Designing a nanobody against a Polaribacter plasmid stabilization protein

Target sequence: MKLKIIWTIKAENDLNSIFEKVKEMTLSENLAQNAVNEIFETSTNIHFTEQFQVDEFLGKPYRRIIVRNYKVIYISKNDKEILILHIFNTSQSPSKLLRE

Starting nanobody (VHH) sequence: QVKLEESGGGLVQAGGSLRLSCAASGRTSSNVITGWFRQTPGKERELVAAIDSSDDYTHYADSVKGRFTISRDNAKSTVYLQMNSLKPEDTAVYYCAALDGDTDKSYWGPGTQVTVSS

Predicted complex (target, then binder):
């Protein structure tokens, strides 16, 4: 059974901000759209509430999805619904990312 | 290096108020999430409130929503937690913590005790 994924206004604004920043940095709408699409698709492809780790900083009940250099923070609103709260930009080193 | 130090804890009667302060020293980033956490003996640390320095967006745990307010003073490099309508169950050690999104490092203060008596 699929979970319902609910996006907060904050999380939607975070996506828009990411689009504009990637577009500005790369001078490419296509690359910006690809980044946002990857975040969106990964975040909506959650099949059970505990699929991803508890966020190390925030702790329970907050869980995080790592997509590129972003953390997507979510919680289980109930057994059937996931709430996407925030997308945090993390500027991890390229060597650390390559090892994963 | 960032150093965080809490102040403003203490003993207060139920229904009362306290304001906690978290002073940061050292280099700060515009990409920081600062939070107040609390912990009682034998329980896991829980998030109370958080503020995103980039746009001052705030988030509250359900148990404190409407009673607590997190705020930031950029000029003083200080984050505050205004705690109103305090209850005995708010008794805990309160920690200030920050996550620097540029380095993925977190920083924690030593904590301040808040005790709410009936």
């Amino acid at each position: 059974m699929k979970l319902k994924i609910i996006w907060t206004i904050k999380a939607e604004n975070d996506l828009n901000s990411i689009f504009e920043k990637v577009k500005e940095m790369t001078l490419s709408e296509n690359l910006a759209q690809n980044a946002v699409n990857e975040i969106f698709e990964t975040s909506t492809n959650i099949h059970f509430t505990e699929q991803f780790q508890v966020d190390e900083f925030l702790g329970k009940p907050y869980r995080r999805i790592i997509v590129r250099n972003y953390k997507v923070i979510y919680i289980s609103k109930n057994d059937k619904e996931i709430l996407i709260l925030h997308i945090f930009n993390t500027s991890q080193s390229p060597s650390k990312l390559l090892r994963e | 290096q960032v150093k965080l130090e809490e102040s403003g804890g203490g003993l207060v009667q139920a229904g009362g108020s306290l304001r906690l302060s978290c002073a940061a020293s050292g280099r700060t980033s515009s990409n920081v999430i600062t939070g107040w956490f609390r912990q009682t003996p034998g329980k896991e640390r829980e998030l109370v409130a958080a503020i995103d320095s980039s746009d001052d967006y705030t988030h509250y745990a359900d148990s404190v929503k409407g009673r607590f307010t997190i705020s930031r003073d950029n000029a003083k490099s200080t984050v505050y937690l205004q705690m109103n309508s305090l209850k005995p169950e708010d008794t805990a050690v309160y920690y200030c913590a920050a996550l620097d999104g540029d380095t993925d490092k977190s920083y924690w203060g030593p904590g301040t005790q808040v005790t709410v008596s009936s």

The target is a plasmid stabilization protein from Polaribacter, or possibly one domain of it. Its site combines a helix bearing K10 and D14, strand residues including F88 and N89, and loops that carry F57, L58, Y62, S91 and Q92. At the start, the nanobody's CDR1 lies against target F88, its CDR2 reaches K10 and Y62, and its CDR3 and framework gather around F57. Residues are numbered sequentially along each chain, not by an antibody scheme.

Every structure and outcome here is a computer prediction, with no binding measurement behind it. All edits are to the nanobody. Each variant is built on and compared with the reference, the best design up to that point, beginning with the starting sequence.

1. What do L99I and D104K do together in CDR3? The modelled interaction gets much weaker, and the variant has no reliable placement on the target. In the reference, L99 rests against target F57 and F88, while D104 forms a salt bridge with target K71 and a hydrogen bond with Q92. Lysine would bring a positive charge toward K71, a plausible penalty, though isoleucine's different branching may also matter.

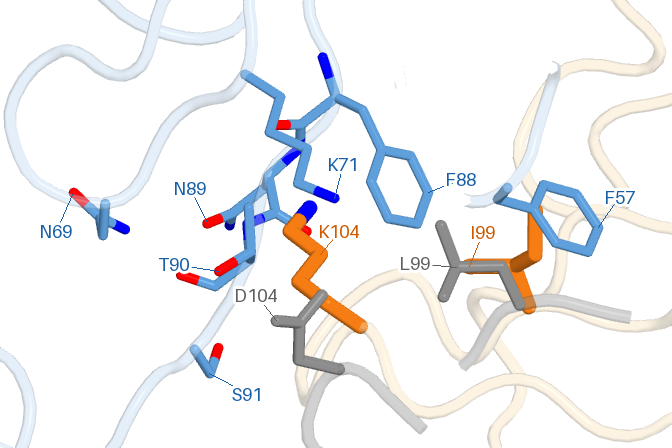
L99I and D104K near target F57, K71 and F88, with old side chains gray, new ones orange and target residues blue. The close-ups each come from a single predicted structure, whose polar contacts are dashed; a bond that most other predictions lack is treated as absent in the text.

2. How does D55Q fare in CDR2? The calculation strongly disfavors it and finds no convincing complex. D55 pairs with target K10 but also sits near the like charge of target D14. Neutral glutamine removes both attraction and repulsion, so the result suggests that the attraction counts for more.

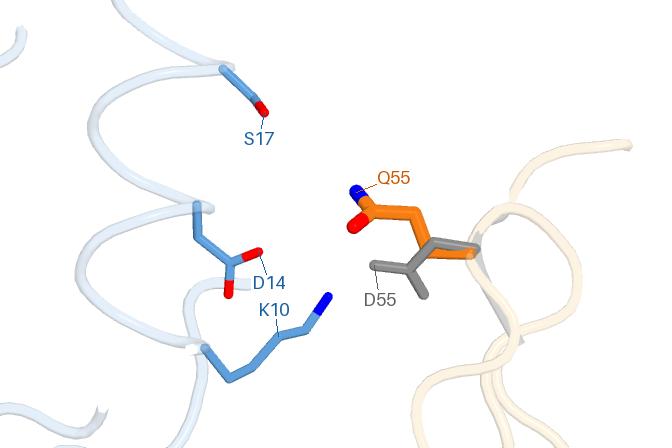
D55Q with target K10, D14 and S17.

3. What follows from combining I33L, Y57T and A97W? The modelled interaction weakens sharply, leaving no dependable pose. Nanobody I33 in CDR1 touches target F88, Y57 in CDR2 lies along target K10, and A97 in CDR3 meets target F57. Threonine gives up an aromatic face and tryptophan needs far more room than alanine, but no single edit can be blamed.

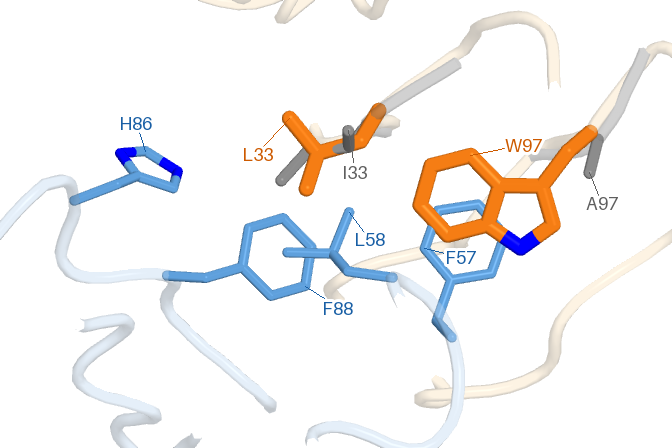
I33L and A97W with target F57, L58, H86 and F88.

4. What about I33F alone? It is heavily disfavored by the calculation. Isoleucine lies against target F88, and although two phenylalanine rings can pack well, this variant finds no settled position. The spot may be sensitive to side-chain shape, so that being hydrophobic is not enough.

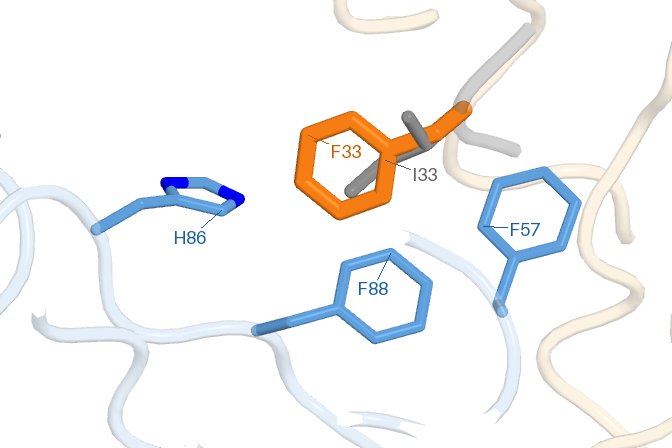
I33F with target F57, H86 and F88.

5. How does CDR3 respond to G101A with D104E? The predicted interaction becomes far weaker, and the binding geometry is uncertain. Nanobody G101 makes a backbone-to-backbone hydrogen bond with target S91, and alanine could restrict the loop's shape there. Glutamate keeps the charge that D104 offers target K71 but holds it one carbon farther out. Either change could be responsible.

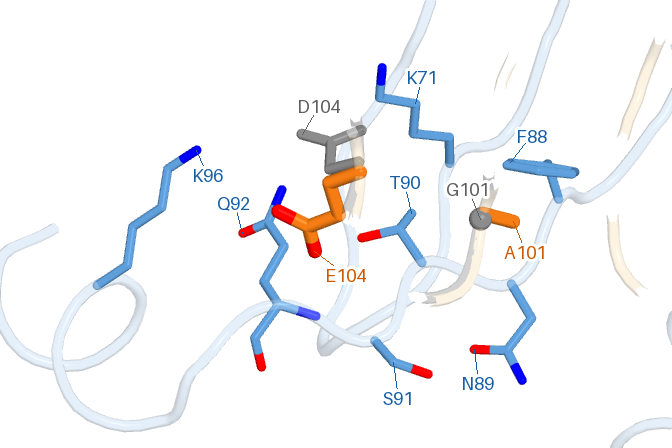
G101A and D104E with target K71, S91 and Q92.

6. What happens with D52L in CDR2? The calculation disfavors it by a wide margin. The edit removes a salt bridge between nanobody D52 and target K10, and no trustworthy pose emerges to show a replacement contact. Leucine apparently offers too little in exchange, which leaves open whether the position needs a charge at all.

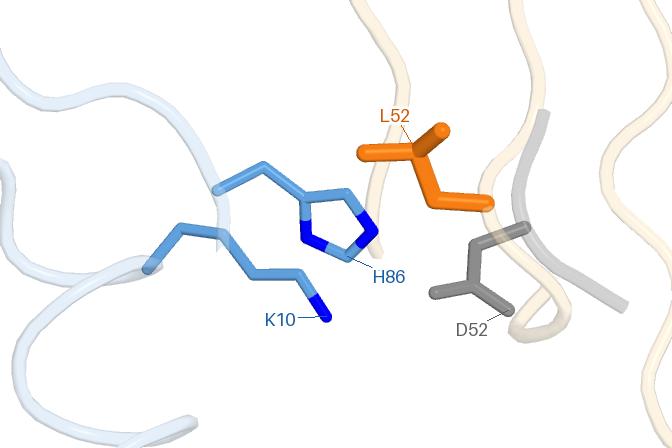
D52L with target K10 and H86.

7. Where do L99M and D102N lead? They give a much weaker modelled interaction, with no clear docking position. Nanobody L99 contacts target F57 and F88, and methionine is similarly hydrophobic but more flexible. D102 only grazes target S91, and asparagine keeps its size while removing its charge. The contacts do not explain so large a loss.

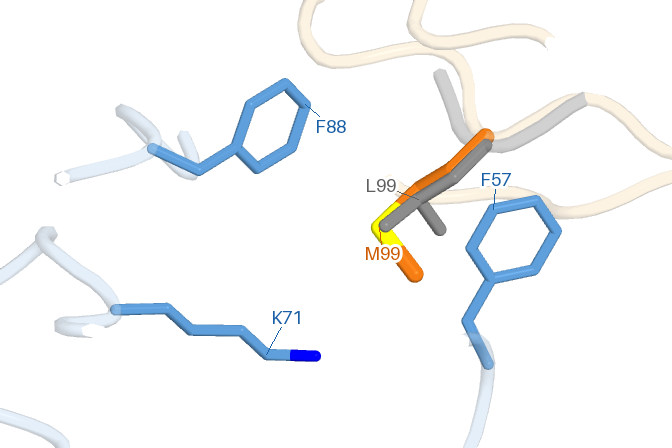
L99M with target F57, K71 and F88.

8. What is the effect of D104V by itself? The modelled interaction gets far weaker, and the nanobody cannot be placed with confidence. Valine's side chain can make neither the salt bridge to target K71 nor the hydrogen bond to Q92. Since glutamate also appeared in a disfavored variant, the reference may depend on aspartate's reach as well as its charge.

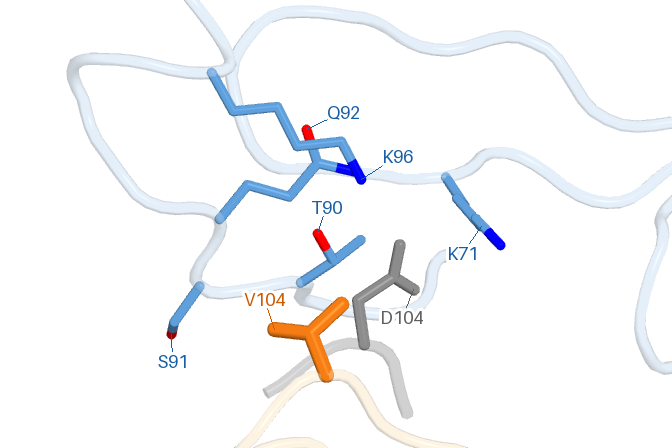
D104V with target K71, S91 and Q92.

9. How do the neighboring edits A97V and A98T turn out? The pair is strongly disfavored, and no firm pose results. At the base of CDR3, A97 sits against target F57 and A98 just brushes it. Both replacements branch close to the backbone and could crowd the target's ring or distort the loop.

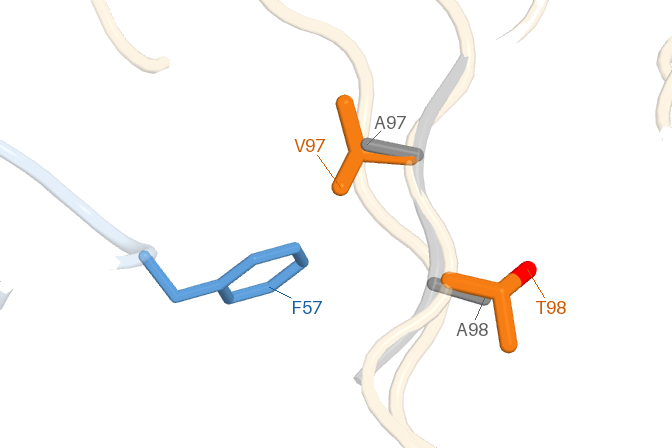
A97V and A98T with target F57.

10. What if A97W is paired with S106V? The predicted interaction drops steeply, without a credible complex. Nanobody A97 and S106 both touch target F57 with small side chains, and both are enlarged here. Every variant that enlarges A97 has lost, which hints at limited room, although each carried other edits.

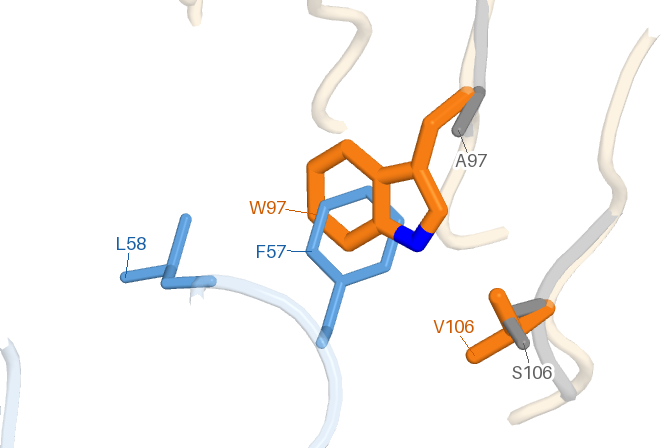
A97W and S106V with target F57 and L58.

11. What comes of G101T with D104E? The calculation finds the variant much less favorable and cannot settle its position. Threonine adds a branched side chain where glycine's backbone bonds to target S91, and glutamate lengthens the partner of target K71. Because variant 5 also contains D104E, the two results cannot show that glycine is required.

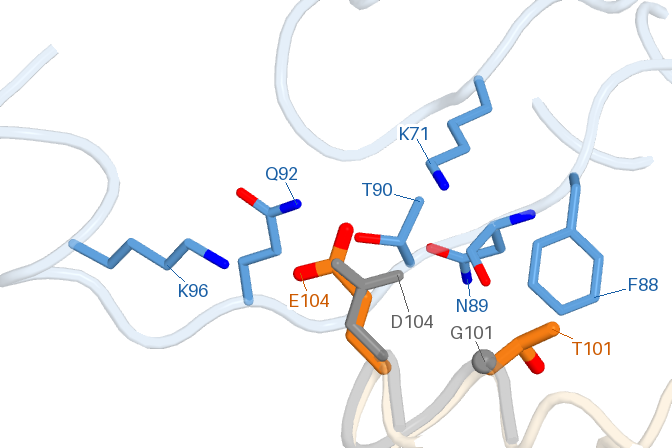
G101T and D104E with target K71, T90 and Q92.

12. How does L99I do alongside D100P? The modelled interaction is far weaker, and the pose is unresolved. Isoleucine reshapes the side chain that meets target F57 and F88. Nanobody D100 hardly touches F88, but proline constrains the backbone and could redirect CDR3. Their effects cannot be separated.

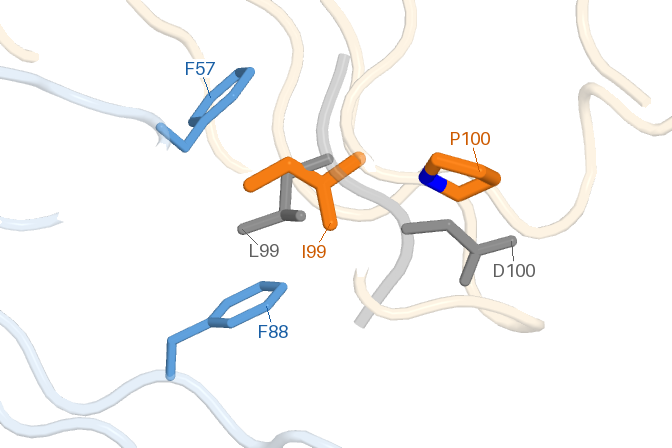
L99I and D100P with target F57 and F88.

13. What do A98S and D102T bring? They are strongly disfavored by the calculation, which yields no reliable arrangement. Nanobody A98 makes only glancing contact with target F57, as D102 does with target S91. Such light contacts do not account for the result; an effect on the shape of CDR3 is one possibility.

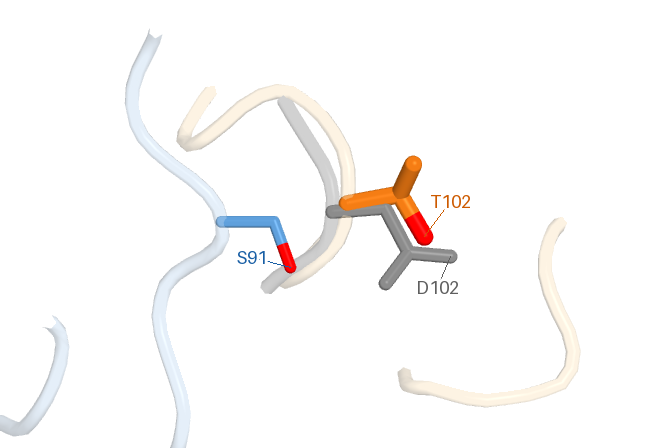
D102T with target S91.

14. What happens with D52Y? The modelled interaction gets stronger, and this variant becomes the reference. Nanobody position 52 gives up its salt bridge to target K10, and the tyrosine packs against both K10 and F88. A broad ring can cover lysine's hydrocarbon stem and meet another aromatic side chain. As leucine lost here, the gain probably reflects tyrosine's reach and shape more than the removal of charge.

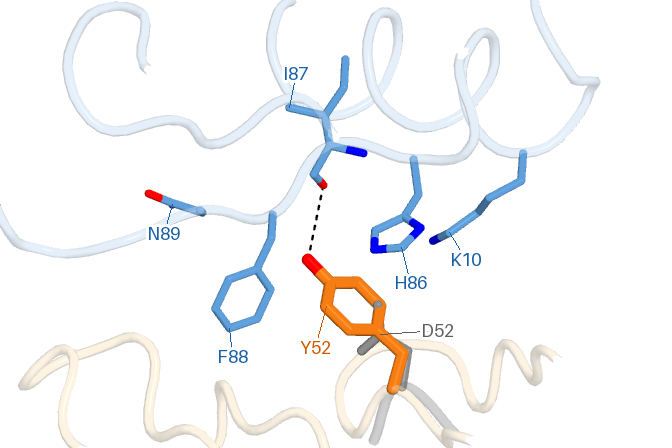
D52Y with target K10, H86, F88 and N89.

15. How do Y57F and H59Y change things in CDR2? The calculation favors the pair, and both join D52Y in the reference. Nanobody F57 keeps the tyrosine's contact with target K10 and adds L85 and H86. Nanobody H59 had packed against target Y62 and L85 and hydrogen-bonded to Y62; Y59 packs against L58, Y62 and H86 and hydrogen-bonds to H86. Elsewhere, nanobody D55 gains a hydrogen bond to target H86, and the backbone of Y60 gains one to target Y62. Three nanobody residues lose contacts: N31 with target F88, F37 with L58, and E44 its salt bridge with K60. Fuller engagement of H86 plausibly outweighs these losses, though neither edit can claim the gain alone.

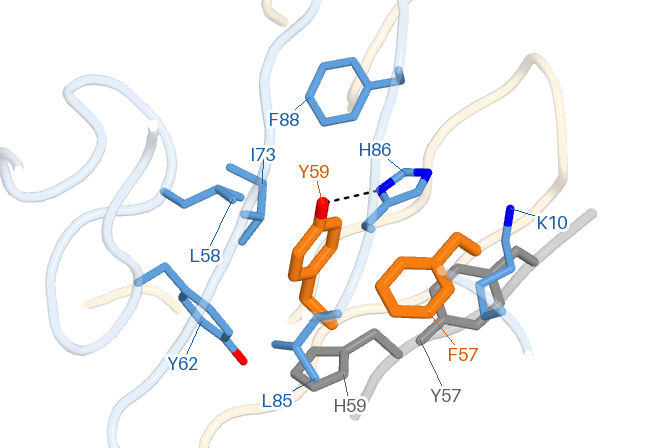
Y57F and H59Y with target K10, L58, Y62, L85 and H86.

16. What results from G35L, Y52H and Y59G together? The modelled interaction gets much weaker, with no secure pose. In the current reference, nanobody Y52 lies against target H86 and F88 and hydrogen-bonds to the backbone of N89. Histidine shortens that reach, while glycine removes the Y59 side chain spanning target L58, Y62 and H86. In CDR1, leucine adds bulk where G35 skims target F57. Any of these could be costly.

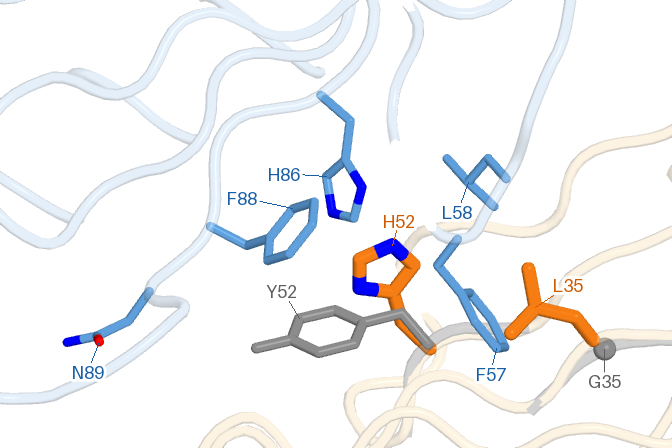
G35L and Y52H with target F57, H86, F88 and N89.

17. How does V32Y fare with D102N? The combination is heavily disfavored, and its placement is uncertain. Nanobody V32 in CDR1 has no consistent target contact, and D102 only brushes target S91. Lost contacts therefore explain little, although a large tyrosine might disturb the nanobody's own loops.

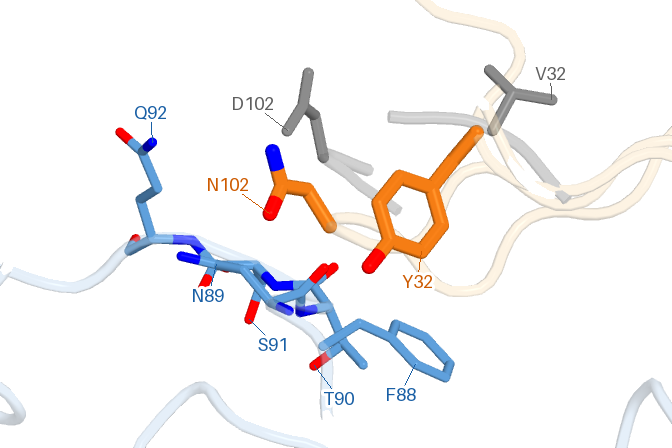
V32Y and D102N with target F88, S91 and Q92.

18. And V32Y with G101F? The predicted interaction weakens greatly, and no convincing complex forms in the model. One ring replaces a valine with no steady target contact, and the other replaces the glycine whose backbone bonds to target S91. V32Y is shared with variant 17, making it a suspect, but phenylalanine could also strain CDR3.

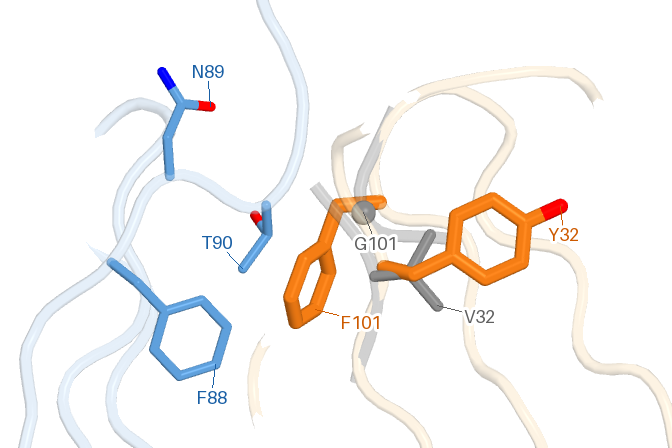
V32Y and G101F with target F88, N89 and T90.

19. What do S54I, L99H and D102N do together? The modelled interaction gets stronger, and all three are carried forward. Nanobody position 54 in CDR2 has no steady target contact before or after. H99 keeps the contact with target F57 that L99 made, now through a ring, and N102 packs against target Q92 where D102 only grazed S91. Nanobody L47 loses contact with target L58, and G101 loses its backbone bond to S91, so that bond appears dispensable here. D102N also appeared in two disfavored variants, and the gain cannot be assigned to one edit.

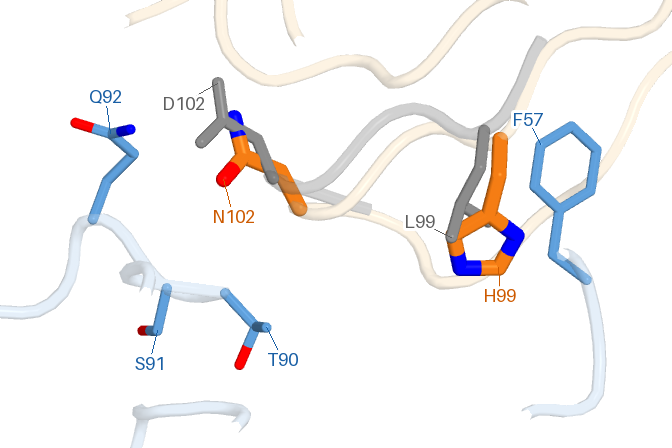
L99H and D102N with target F57, S91 and Q92.

Variant 19 is the best design overall, carrying D52Y, S54I, Y57F, H59Y, L99H and D102N. Its interface is predicted with confidence, and its modelled interaction is far stronger than that of the starting nanobody.

Final sequence: QVKLEESGGGLVQAGGSLRLSCAASGRTSSNVITGWFRQTPGKERELVAAIYSIDDFTYYADSVKGRFTISRDNAKSTVYLQMNSLKPEDTAVYYCAAHDGNTDKSYWGPGTQVTVSS

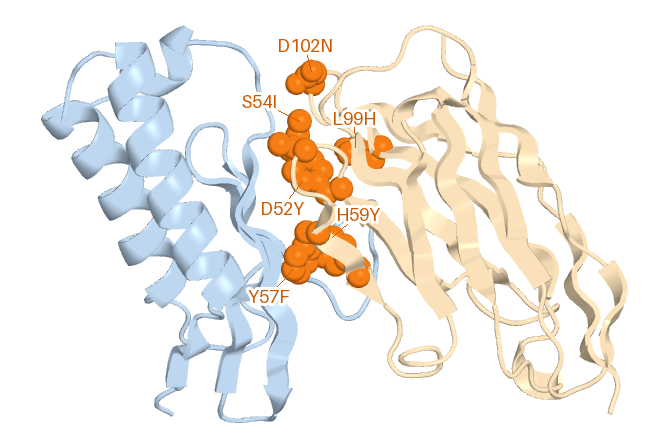
The whole final complex, with the target pale blue, the nanobody pale orange and side chains that differ from the start as orange spheres.

What does this target want from a binder? The predictions favor aromatic CDR2 side chains gathered around target H86. Nanobody Y52 covers target H86 and F88 and hydrogen-bonds to the backbone of N89, as N31 also does. Nanobody F57 spans target K10, L85 and H86, while Y59 packs against L58 and Y62 and hydrogen-bonds to H86. Beside these rings, the predictions favor an aspartate at nanobody position 55, which pairs with target K10 and bonds to H86 despite the nearby D14.

Target F57 is the other center of the interface, surrounded by nanobody I33, F37, A97 and H99. Here the calculation favors keeping isoleucine at 33, where it also meets target F88, and probably a small side chain at 97. Nanobody L47 and the backbone of Y60 hold target Y62, and N102 rests against Q92.

The clearest edits to avoid, each disfavored alone in the starting design, are I33F, D52L, D55Q and D104V, although D104 is not among the final design's main contacts. Added bulk at nanobody positions 32, 97 and 101 also warrants caution, but it was disfavored only in combination with other edits.